The target is cytokinin riboside 5'-monophosphate phosphoribohydrolase from Pseudomonadota.

Target sequence: MTIRSIKSVAVFCGSNFGASEAFADGARALGGALGEAGITIIYGGTVKGLMGVVADAALEAGGSVHGVITESLHQRGQSHAGLTRHEIVETLRSRKERMVELSDAFIALPGGIGTIEELMEVWTMNQLSEIDKPVGLLNSAGFFDAFLGFIDHMVETRFLPAAHRHSISVDTDASALIDKLRSYTRVEVPKWL

Starting binder: SSNDPKARLGRRLLLLQLQAMLADLEAQGPQGAKLIRIVKDRIAYAKRKIRLQEREDAERRRQ

This is the structural model for those sequences.
């Protein structure tokens, strides 16, 4: 069994809380588990929503949190003031590029279109072998069920190889998800697909 | 780190950010009620960290 050394995880999630307490509960559990494991959280740097909940829980657990925030959001006072490290970048593109560079793995929690965009970027980079870094979903309250159903439809209609569909780790439990990321191995795609 | 002067200021600024967030949620009425608990928990933790740091500072001054 090959175990990856994961020292940092990028977290993508909503800048609001969404409709269910379960989303915040999952974010708190993930932040706590990452902090207790000594894994640095790399995230978008704001104090708001699930982003703030993850950051606070990690700090509470004695962990490190590295925020990467755009100049415009920082100037509007949206930076989480309590972070271990603040990094300010000029553009959203630079923010995403920097977060990928800093992170050994990626986890998406519930969120909006921006969260899905970030998730799909890193998952696609894995599929194209541009990176070899695990990608996971914390599926709090089944938030990603419909999304995964649509991805399954891509497989059924032959737009996505089944191997790539299963290259993303999914769990509702934060610690179990982290364990899956540590045991992740790169997916081989048949040449004729 | 947690003892860095910037980290100490950051904890106090975070408390102010969270208190402002709570006031906004309270103004939203019933729709914000569940979220109020989440923000209150974050406030309570922030206050506890500030109190702990103040206690550690007082101990150092006695040495």

All structures and binding effects described here are computed, not measured.

## Step 1: M21F

What does M21F do in the binder's first helix?

Prediction: The effect is negative, and the starting design remains the running best. Methionine rests against target V47, whereas the phenylalanine variant cannot be placed reliably. A rigid ring may fit here less easily than a flexible chain.

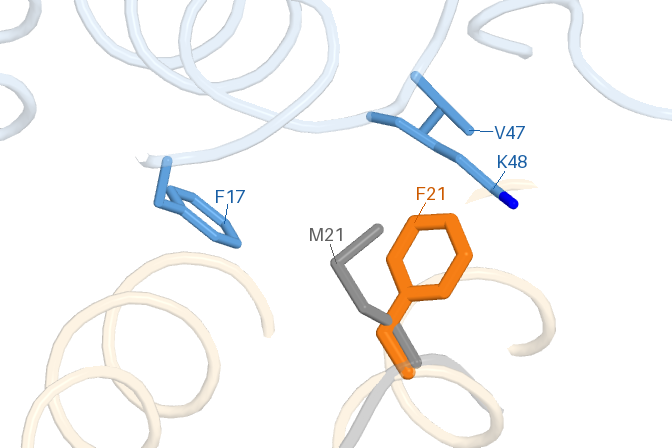
M21F near target F17, V47 and K48, with the old side chain gray, the new one orange and target residues blue. Each close-up shows one of several predicted models, with close polar atoms joined by dashes; a bond that most other predictions lack is treated as absent in the text.

## Step 2: L35E

How does L35E, in the second helix, fare?

Prediction: The mutation is advantageous and enters the running best. Both side chains contact target F17. Elsewhere, binder R37 no longer lies near target R28, so reduced repulsion between positive charges may contribute.

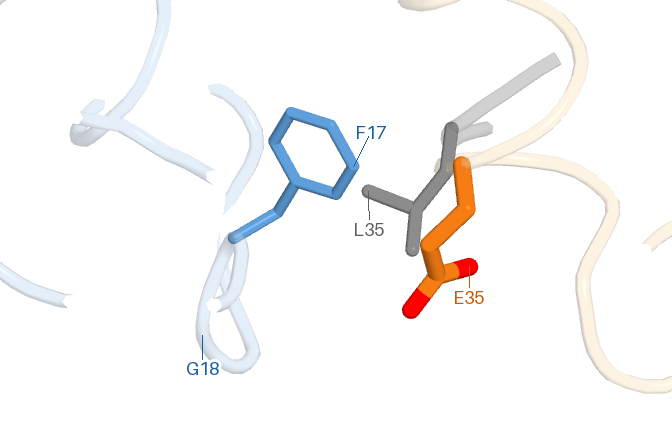
L35E beside target F17 and G18.

## Step 3: K49I

What if K49I puts a hydrophobic residue farther along that helix?

Prediction: It is tolerated, ranking about level with the running best, and is not kept. Neither lysine nor isoleucine makes lasting contact with the target, which may explain the indifference.

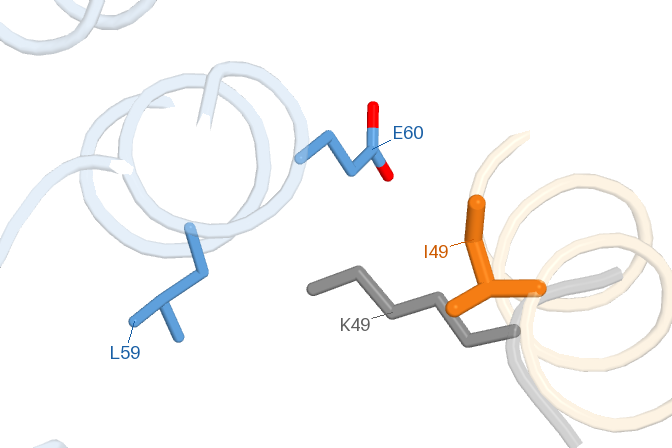
K49I with target L59 and E60.

## Step 4: V39K

What follows when V39K adds a charge to the second helix?

Prediction: The effect is strongly negative, so valine stays. It lies against target F17, and with lysine no dependable binding arrangement emerges. Burying a charge in this nonpolar contact is probably costly.

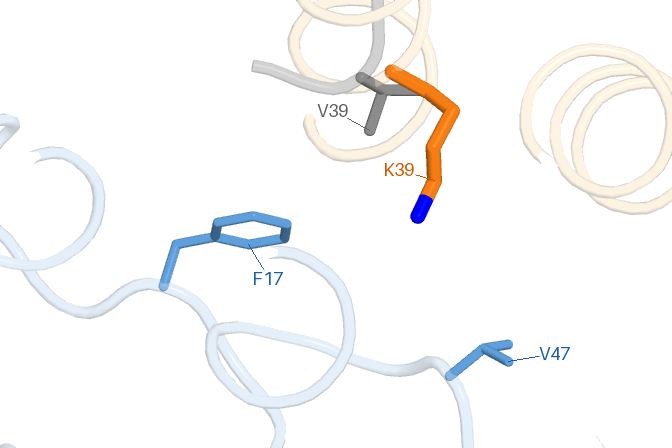
V39K near target F17 and V47.

## Step 5: E35A

Does trimming the binder's new glutamate with E35A matter?

Prediction: The effect is neutral, and the running best keeps E35. Alanine still touches target F17, though binder K34 loses contact with target E21. The earlier gain may therefore owe more to removing leucine than to adding a charge.

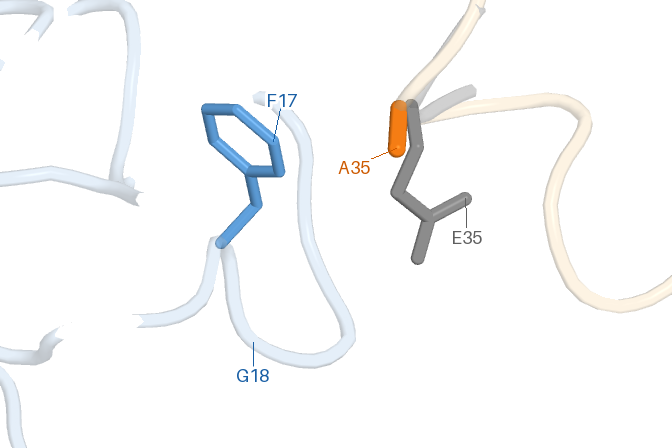
E35A beside target F17 and G18.

## Step 6: K49R

What comes of K49R, which exchanges one positive side chain for another?

Prediction: The mutation is advantageous and is carried forward. Where lysine has no stable partner, arginine settles against target L59 and E60. Its longer reach and broad tip plausibly provide a contact that neither lysine nor isoleucine sustains.

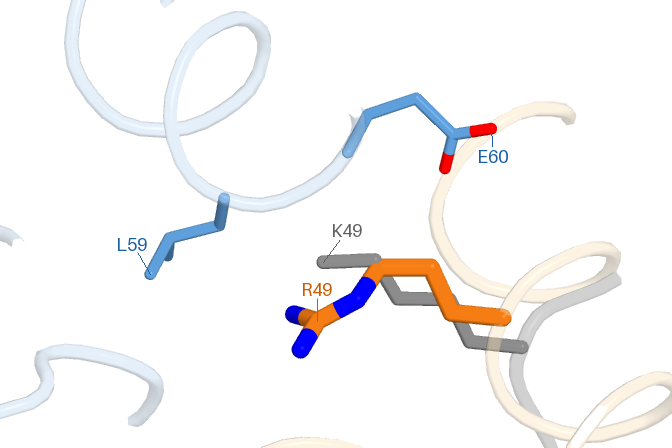
K49R with target L59 and E60.

## Step 7: R42S

How does the binder respond to R42S, midway along its second helix?

Prediction: The mutation is severely damaging and is discarded. Arginine hydrogen-bonds to the backbone of target V47 and G52, presses against G52 and forms a salt bridge with target D56. Serine, short and uncharged, probably cannot replace this network, and the variant has no convincing placement.

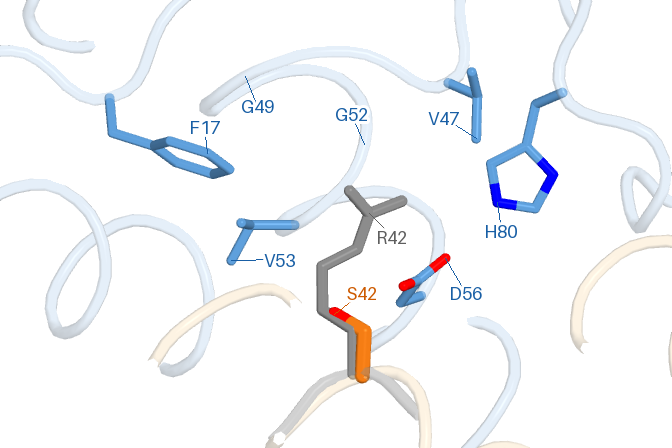
R42S laid onto the earlier design's pose, among target residues including V47, G52 and D56.

## Step 8: D41S

And if serine goes next door, as D41S?

Prediction: It is tolerated, leaving the running best unchanged. Aspartate has no consistent target contact in this design, and serine only grazes target R28. Binder R49 loses its contact with target E60, at no evident net cost.

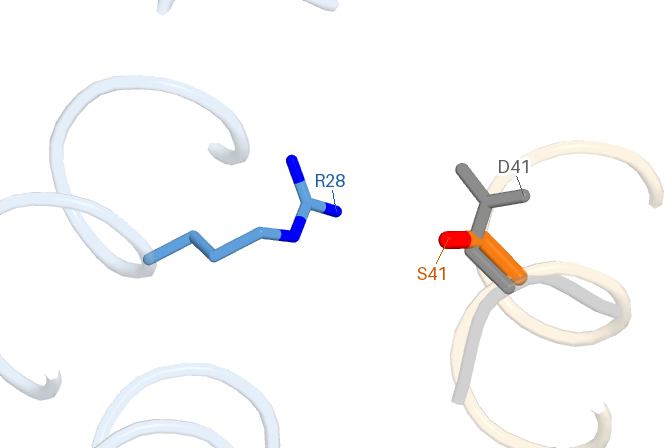
D41S near target R28.

## Step 9: L14P

What does L14P do to the first helix's hold on the target?

Prediction: The effect is strongly negative, and leucine is retained. It nestles against target H80, while the proline variant finds no trustworthy position. Proline lacks the backbone hydrogen-bond donor a helix uses, so distortion may compound the loss of leucine's shape.

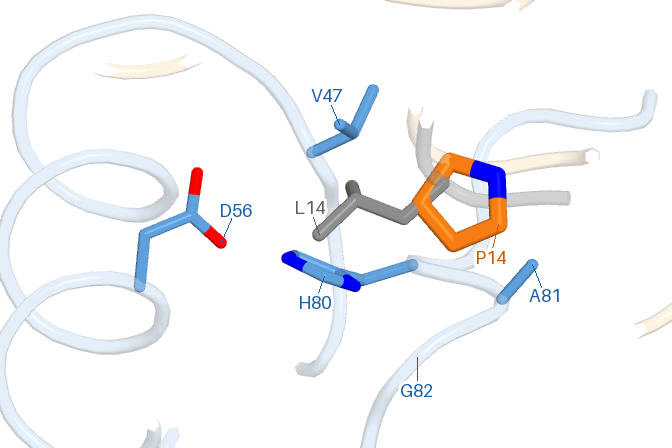
L14P with nearby target residues, including H80, A81 and G82.

## Step 10: I38L

Does moving a side-chain branch with I38L make a difference?

Prediction: The mutation is damaging and is dropped. From the second helix, isoleucine touches target F17 and A24, but leucine keeps only F17. Binder K34 trades contact with target E21 for a hydrogen bond to the backbone of target A19, and binder R48 loses its salt bridge to target E60. Isoleucine's shape seems to seat the helix better.

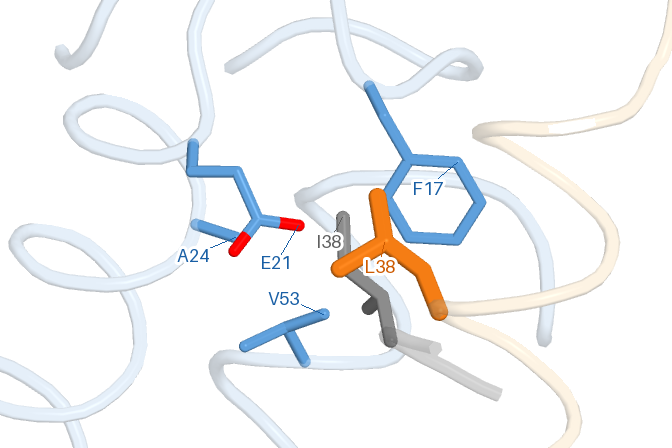
I38L among target F17, E21, A24 and V53.

## Step 11: Q17V

What happens when Q17V makes a polar first-helix position hydrophobic?

Prediction: The mutation is highly damaging, so glutamine remains. It lies against target V47 and A81 and hydrogen-bonds to the backbone of target S79 and A81. Valine's side chain cannot form such bonds, a likely reason the modelled complex becomes uncertain.

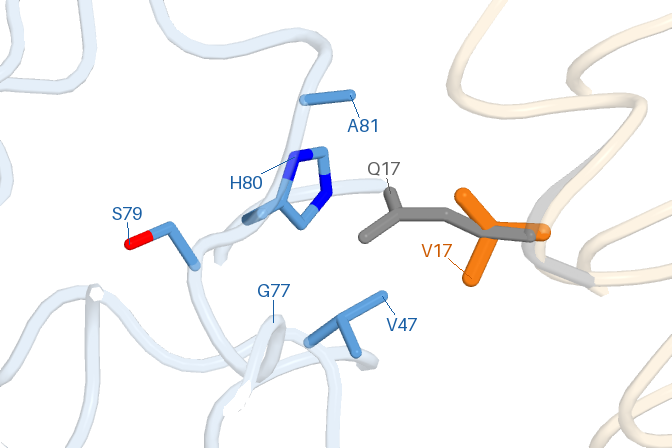
Q17V superimposed on the earlier design's pose, with target V47, G77, S79, H80 and A81.

## Step 12: L14V

How does L14V, a smaller hydrophobic residue, compare with the running best?

Prediction: The effect is strongly negative, and L14 stays. Valine keeps the contact with target H80 and adds target A81, but binder R42 loses its hydrogen bond to target G52, and binder R49 its contact with target E60. The shorter side chain may shift how the whole binder sits. Together with proline, this suggests that leucine's reach matters.

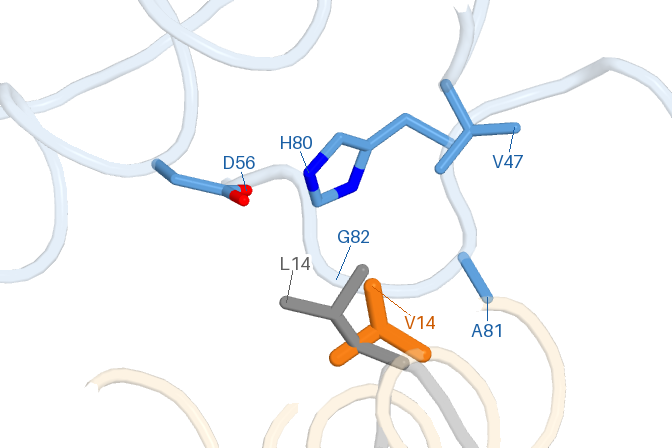
L14V near target V47, D56, H80, A81 and G82.

## Step 13: Y45G

What results when Y45G removes a ring from the second helix?

Prediction: The effect is strongly positive, and this variant becomes the running best. Tyrosine leans on target R28 and E60, whereas glycine only brushes E60. However, binder D41 now forms a salt bridge with target R28, and binder R42 gains contact with target V53. The ring may have been obstructing a closer fit.

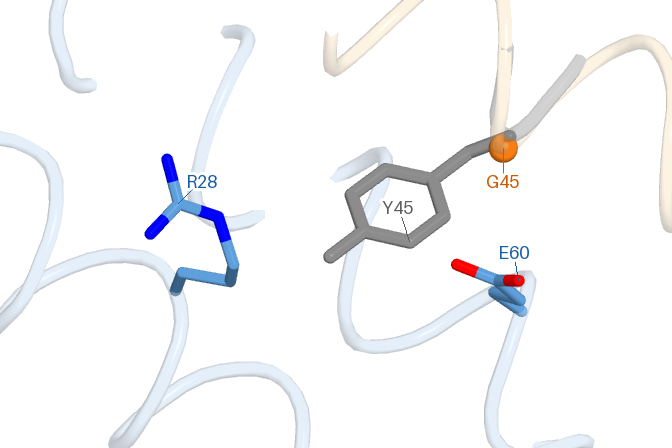
Y45G with target R28 and E60.

## Step 14: G10K

What about adding a long side chain to the first helix with G10K?

Prediction: It is tolerated but not adopted. Glycine scarcely meets target A81 and G82, while lysine rests on G82 and hydrogen-bonds to the backbone of target L83 and T84. The contacts do not explain why the ranking hardly moves.

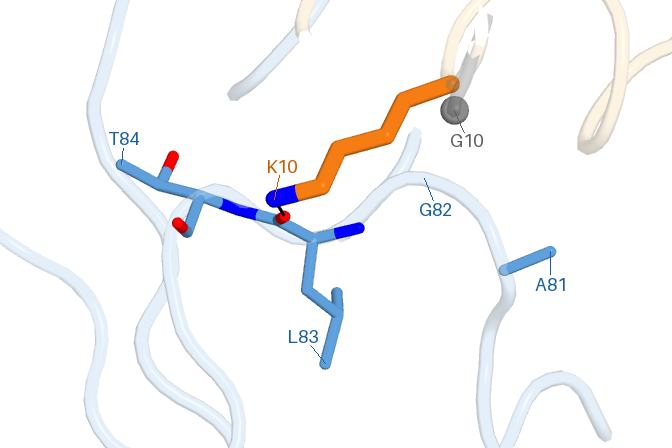
G10K beside target A81, G82, L83 and T84.

## Step 15: K34I

How does K34I, early in the second helix, affect the design?

Prediction: The effect is neutral, and lysine stays. It hydrogen-bonds to the backbone of target G18 and lies along target A19, S20 and E21. Isoleucine keeps only S20 and E21, while binder R37 gains packing against target E21, perhaps offsetting the loss.

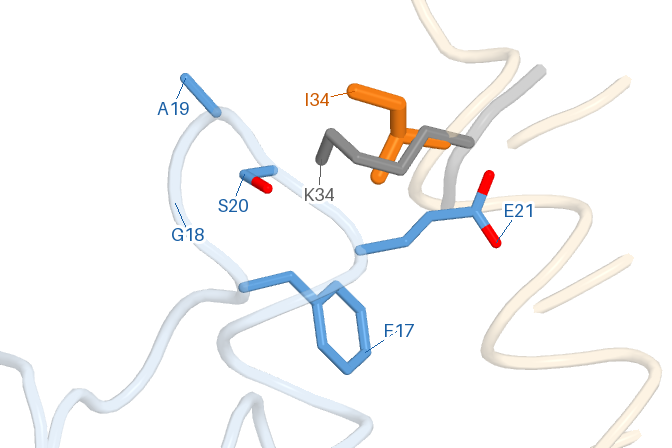
K34I alongside target F17, G18, A19, S20 and E21.

## What does this target want from a binder?

The best design overall is that of step 13, which carries L35E, K49R and Y45G. It ranks far above the start, and its interface is predicted with confidence.

Final binder: SSNDPKARLGRRLLLLQLQAMLADLEAQGPQGAKEIRIVKDRIAGAKRRIRLQEREDAERRRQ

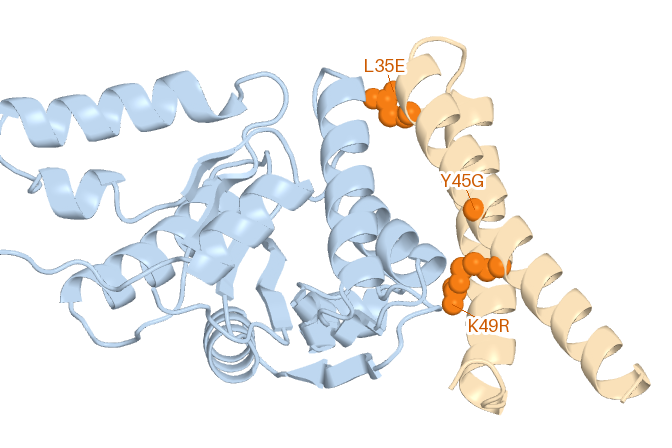
The whole final complex, with the target pale blue, the binder pale orange and side chains that differ from the start as orange spheres.

The predictions favor long polar side chains that reach the target's backbone: binder Q17 at target S79 and A81, and binder R42 at target V47 and G52, with a salt bridge to target D56. Around these, they favor hydrophobic residues of particular shapes: L14 against target H80, M21 against target V47, and I38 and V39 against target F17.

They also prefer arginine at binder position 49, glutamate or alanine over leucine at 35, and glycine over tyrosine at 45, where the freed space appears to let D41 pair with target R28. Binder positions 10 and 34 accept the alternatives tried.

The predictions argue against shortening binder L14, Q17 or R42, and against proline at 14, phenylalanine at 21, leucine at 38 or lysine at 39.